Biochemist: The target is a bacterial antibiotic biosynthesis monooxygenase: MVTIGMNYHVLEGKEDAFEGACKKVLEVMGGADGHDDSQIFRRIDGGEGAQYLIVSRWNDEGAFDEFVASDTFRKVTNWGSENILAGRPQHTTYHTQ

The starting minibinder is: SNSSAARAGAIFAAQQARMFIEAGEVEKKDLEMFLREFKKMGPEDPEIREIISIIEKALKERQ

Here is the predicted structure of the unmutated complex.
């Protein structure tokens, strides 16, 4: 099992749009083979804009690899990290003990 | 193969692109790149059809 943590800094005024997009994503991920659970957290004491943490747990590392494998995923995500977010999203993979 | 995890990844990308477009930060050339990428994935998923429609509207508004 792997746990993926992803940090997003969302521009001020875009919080509702980001949260709406996340609800749709979480609904789809809930039906994906190899997905265990995902949660979204909003940082309470953030400054301008809002900071979010998405924690996603996958029973099968191969399924997570397929989730991120497409050129479309990579190109859109890389564009976003270079052009829109207040900083690069940080993601960290954790092994379950 | 066309696994449910790969489908979820495509939809994740579509929702990210929607957020970027609604933020008003995507230039015409990058909208065209997004459109090409999502069209390669095919229109079977409603979320992919939706992002294609959103991009096409954004391109039309920039004409």

Every structure and binding outcome here is computed, not measured.

The first binder mutation is F12W, in helix 1. Is weaker binding predicted?

Structural biologist: F12 has no assignable contacts, since the starting design has no reliable placement on the target. Comparable binding is expected, and the mutant's placement is equally uncertain. The start remains the working design.

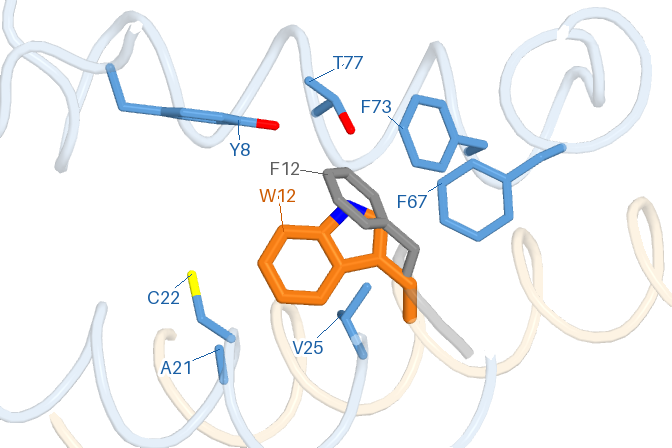
Binder mutation F12W, old side chain gray and new orange, with target residues including V25, F67 and F73 in blue. Only one of the repeated predictions is pictured each time, with dashes for its possible hydrogen bonds; the discussion ignores those that don't recur across predictions.

Biochemist: Is Q15Y/D45E, changing helix 1 and a loop, predicted to bind more tightly or more loosely?

Structural biologist: Neither original residue has defined partners, and the mutant is predicted to bind about as well. It still finds no convincing position, so both mutations are dropped.

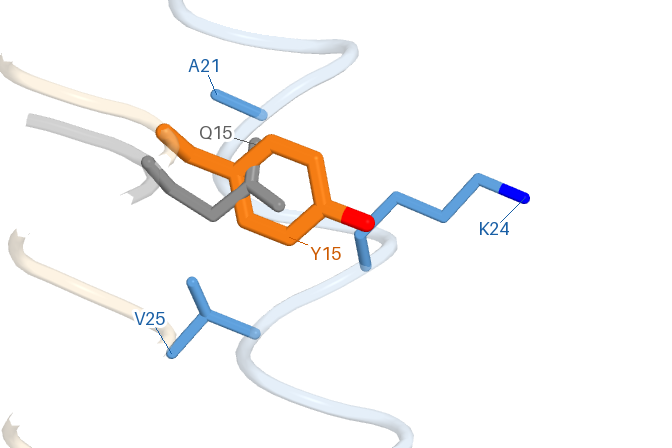
Q15Y with target A21, K24 and V25.

Biochemist: Does R7L, in helix 1, strengthen or weaken the modelled complex?

Structural biologist: R7's contacts are likewise unknown, and in the prediction the mutation does neither. Trading charge for a hydrophobic group leaves the docking unresolved, so R7 stays.

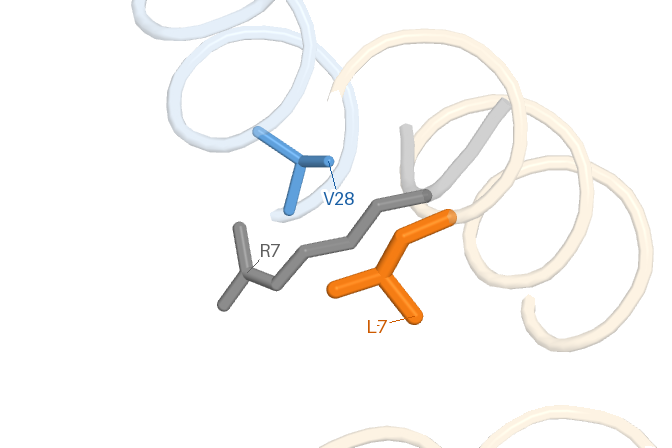
R7L with target V28.

Biochemist: Is M19F, further along that helix, expected to bind more tightly?

Structural biologist: M19 has no established partners. Yes, tighter binding is predicted. The binder now settles into place, with F19 against target A17, F18 and I84. A rigid aromatic ring probably anchors this hydrophobic patch better than flexible methionine. This becomes the working design.

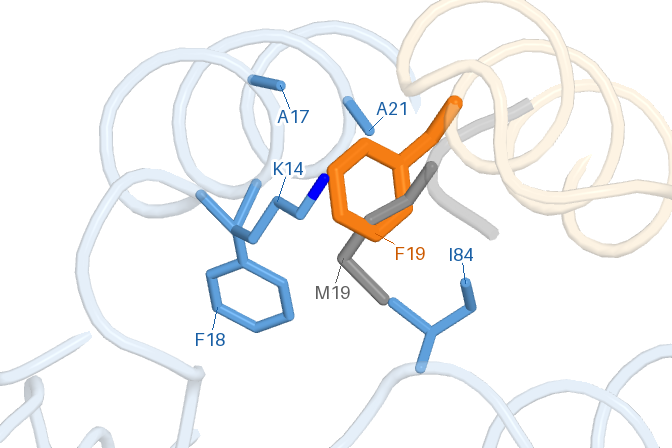
M19F with target A17, F18 and I84.

Biochemist: Would F12I be expected to bind less well than this working design?

Structural biologist: Binder F12 rests against target V25, F67 and F73. Yes, weaker binding is expected, and the placement becomes uncertain. Isoleucine branches close to the backbone and may fit poorly despite being hydrophobic. It is not kept.

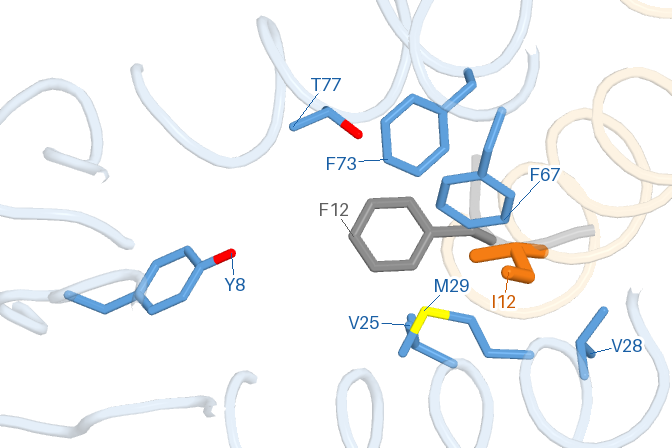
F12I with target V25, F67 and F73.

Biochemist: Is predicted binding tighter or looser with A8W/F20L, both in helix 1?

Structural biologist: Binder A8 touches target F67, while F20 meets target V76, W79, G80 and I84. Looser, the prediction says, with no dependable arrangement. Tryptophan might crowd F67, but the two effects cannot be separated. Both mutations are dropped.

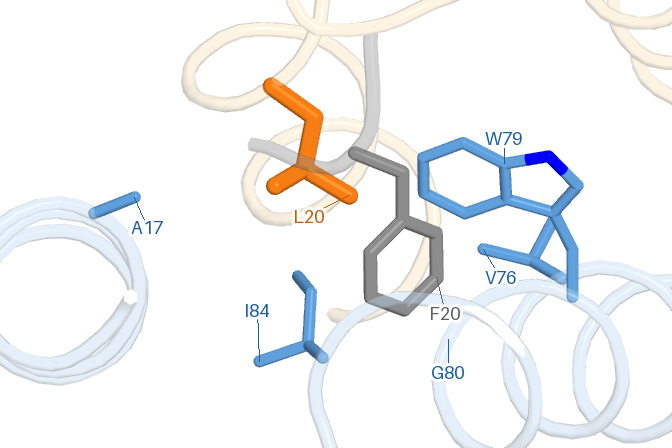
F20L with target V76, W79, G80 and I84.

Biochemist: Does F20A, removing the ring from that same patch, strengthen or weaken the computed complex?

Structural biologist: Neither, as modelled. A20 still touches target W79 and I84. Binder F12 gains target T77, while S3 loses its hydrogen bond to target E66 and A13 loses target T72. The ring seems dispensable here, but without a gain, F20 stays.

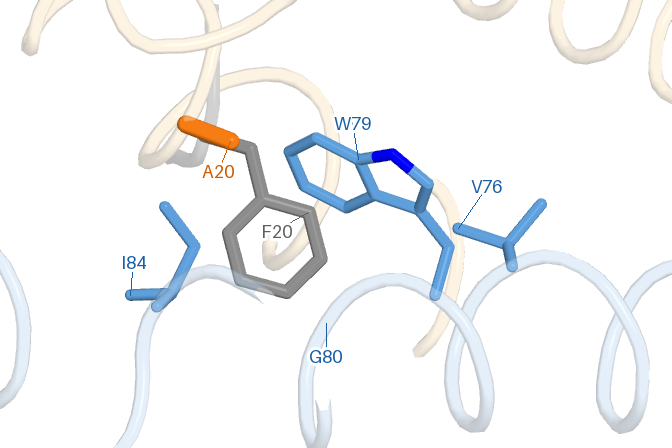
F20A with target V76, W79, G80 and I84.

Biochemist: Is F38R, in helix 2, expected to bind more tightly?

Structural biologist: Binder F38 lies against target T72 and V76. No, it is predicted to bind far less tightly, without a credible placement. Arginine probably puts a charge where nonpolar packing is needed, so F38 stays.

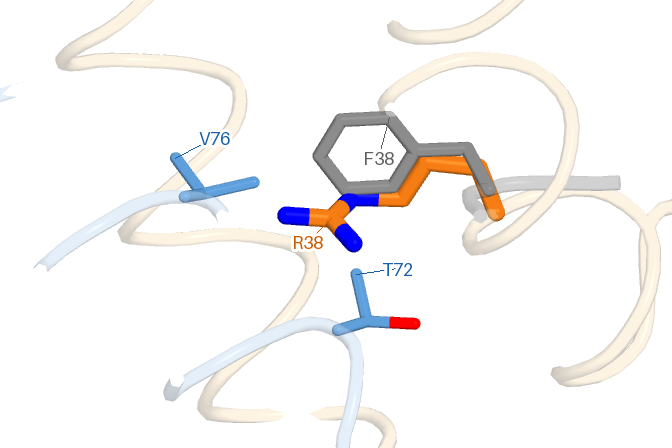
F38R laid onto the earlier design's pose, with target T72 and V76.

Biochemist: Is weaker binding predicted for I11A, in helix 1?

Structural biologist: Binder I11 contacts target V28. No, comparable binding is expected. Alanine reaches V28 too, suggesting the extra bulk adds little. The working design is unchanged.

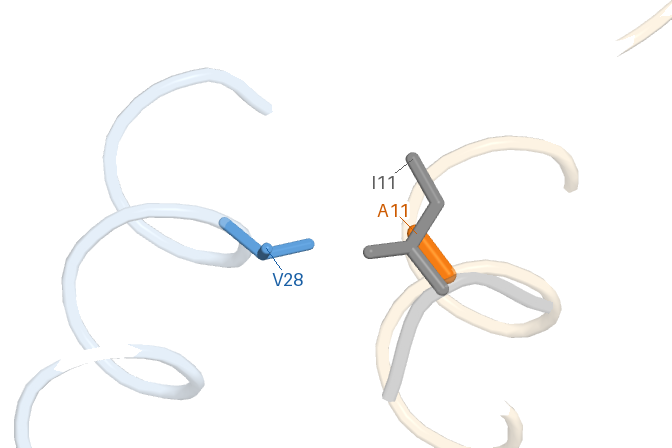
I11A with target V28.

Biochemist: Tell me whether G9I/F12L is predicted to bind more tightly or more loosely.

Structural biologist: Binder G9, in helix 1, just grazes target F67 and F73, which F12 contacts along with V25. More loosely, by prediction, and the docking turns ambiguous. Isoleucine may lack room at position 9, though leucine could also be responsible. Neither is kept.

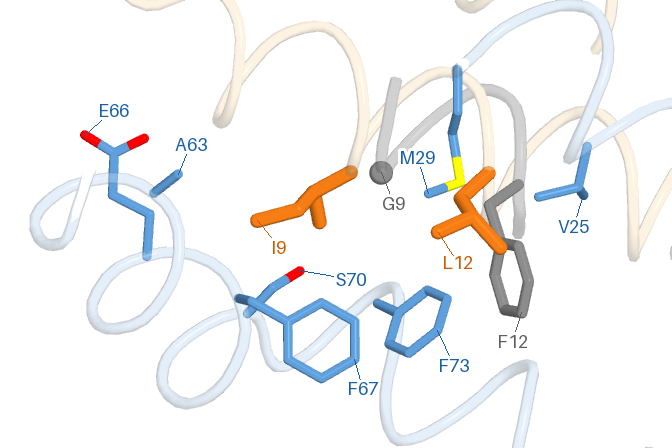
G9I/F12L with target V25, E66, F67 and F73.

Biochemist: Does F12A, removing the ring that meets target V25, F67 and F73, strengthen or weaken the modelled complex?

Structural biologist: It greatly strengthens the predicted complex. A12 keeps those partners and adds target V28. Binder A13 gains target F73, and Q16 gains target V25 and V76. Binder S4 loses its hydrogen bond to the backbone of target D33, while Q15 and F19 lose target V25 and F18, respectively.

Alanine probably lets the helix sit closer, which isoleucine and leucine may still be too bulky to allow. F12A joins M19F in the working design.

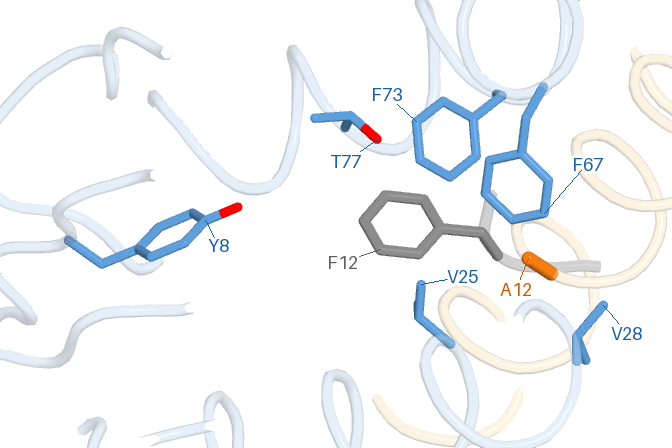
F12A with target V25, V28, F67 and F73.

Biochemist: Is F20W/V26D expected to bind more tightly than that?

Structural biologist: Binder F20 now touches target A17, A21, W79 and I84, and V26, in the binder's loop, also meets W79. No, much looser binding is predicted, with no trustworthy placement. Tryptophan may be oversized, or aspartate may spoil the nonpolar contact with W79. Both are discarded.

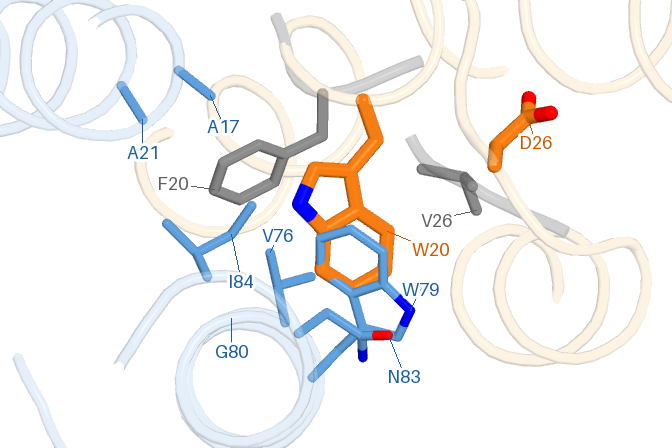
F20W/V26D laid onto the earlier design's pose, with target A17, A21, W79 and I84.

Biochemist: Is E25L, in the same loop, predicted to bind less well?

Structural biologist: Binder E25 forms a salt bridge with target K14 and leans on W79 and I84. No, similar binding is expected. Leucine only brushes target K14, A17 and W79, and binder F20 loses target A17. The salt bridge may contribute little, perhaps because water competes for the charges. E25 stays.

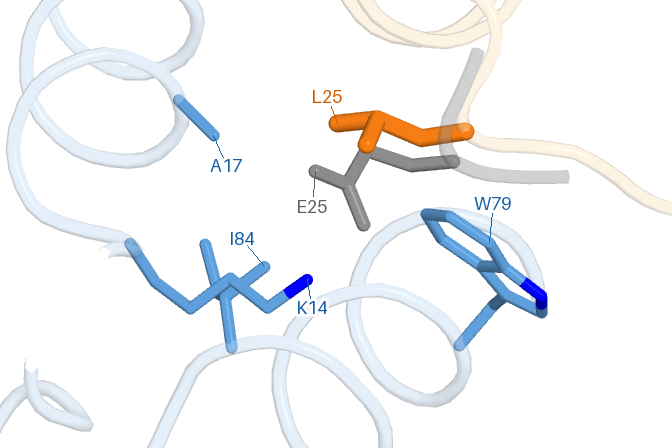
E25L with target K14, A17, W79 and I84.

Biochemist: Does S4F, early in helix 1, strengthen or weaken the predicted complex?

Structural biologist: Binder S4 touches and hydrogen-bonds to target D33. The mutation weakens the modelled complex. F4 lies against target A32 and D33 without that bond. Binder F19 gains target K24, but binder A17 loses target V76, and E25 loses packing with target K14 and I84. A small hydroxyl probably suits the aspartate better, so S4 stays.

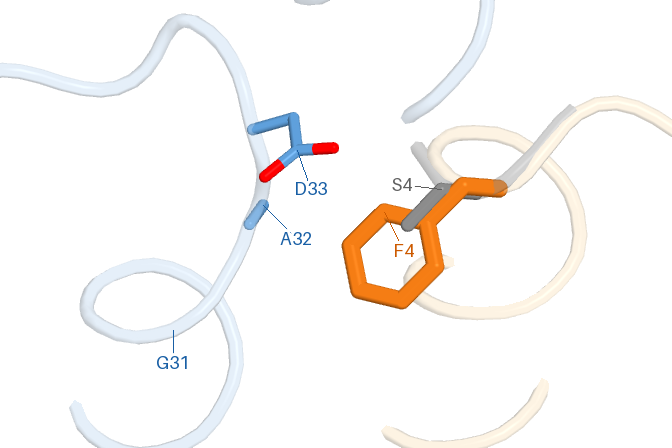
S4F with target G31, A32 and D33.

Biochemist: Is Q15K/Q16E, in helix 1, expected to bind more tightly?

Structural biologist: Binder Q15 contacts target K24, and Q16 contacts target V25 and V76. Yes, it is predicted to bind more tightly. K15 shifts to target V28, while E16 keeps glutamine's partners. Binder F19 gains target K24, though S4 and A12 lose packing with target D33 and F73, respectively. These contacts don't clearly explain the gain, and neither mutation can be credited alone. Both enter the working design.

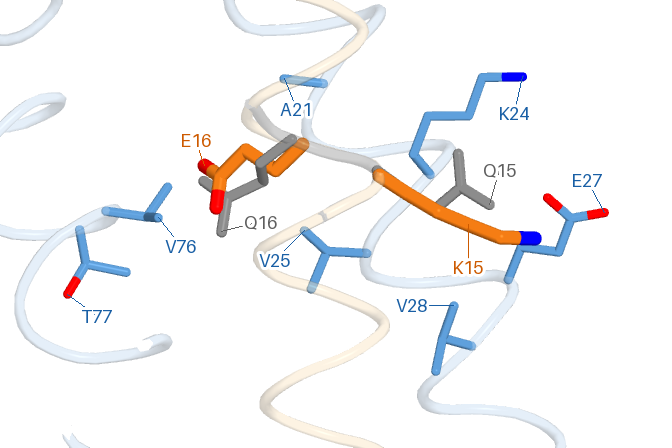
Q15K/Q16E with target K24, V25, V28 and V76.

Biochemist: With binder E16 against target V25 and V76, would weaker binding be expected from E16L?

Structural biologist: Yes, far weaker binding is predicted. Leucine keeps both valines and adds target A21 and T77. Binder S4, A8 and A12 gain packing with target D33, A32 and F73, respectively, but A12, F20 and E25 lose it with target V25, A17 and K14. Leucine may shift the helix in a way that polar glutamine and glutamate avoid, though the contacts hardly explain so large a loss. E16 stays.

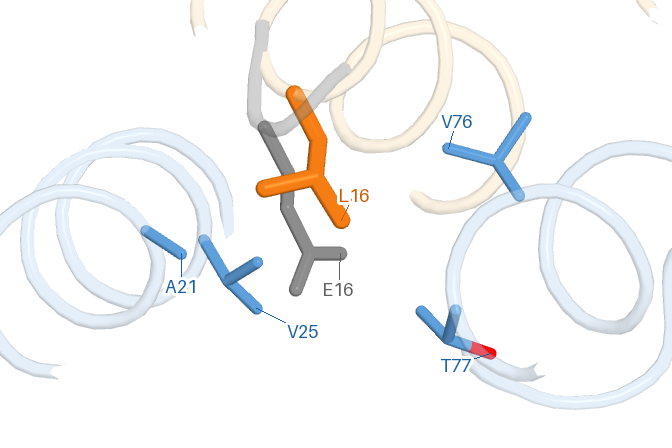
E16L with target A21, V25, V76 and T77.

Biochemist: Which design is best overall?

Structural biologist: F12A/Q15K/Q16E/M19F, which has a confidently modelled interface and is predicted to bind far better than the start: SNSSAARAGAIAAAKEARFFIEAGEVEKKDLEMFLREFKKMGPEDPEIREIISIIEKALKERQ

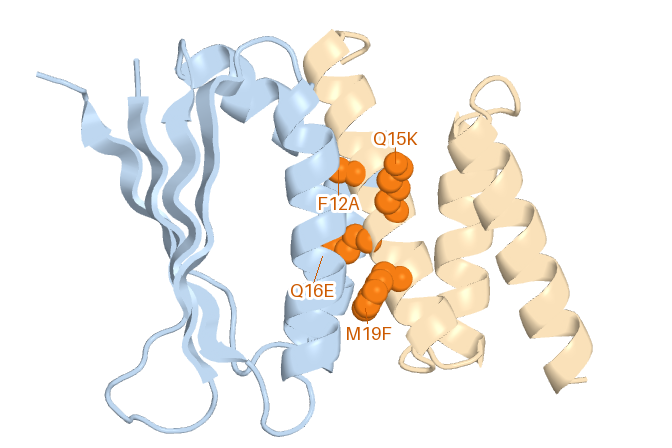
The final complex, target pale blue and binder pale orange, with side chains that differ from the start as orange spheres.

Biochemist: What does this target want from a binder?

Structural biologist: The predictions favor a helix with a flat, alanine-rich face followed by an aromatic anchor. The clearest preferences are alanine at binder position 12, against target V25, V28 and F67, and phenylalanine at 19, against target A17, G20, A21 and K24. They also favor serine at 4 to hydrogen-bond with target D33, and lysine at 15 together with glutamate at 16.

On helix 2, they favor phenylalanine over arginine at 38, beside target T72. Binder V26 and F34 cover target W79, D30 hydrogen-bonds to it, and E37 pairs with target K75, though none of these is tested alone. Binder positions 11 and 20 tolerate alanine, and 25 tolerates leucine.

The predictions disfavor bulky residues at 4 and 12, and leucine at 16 despite its nonpolar neighbors. Paired mutations also caution against bulk at 8 or 9, tryptophan at 20 and charge at 26. Close fit appears to matter more here than added hydrophobic surface.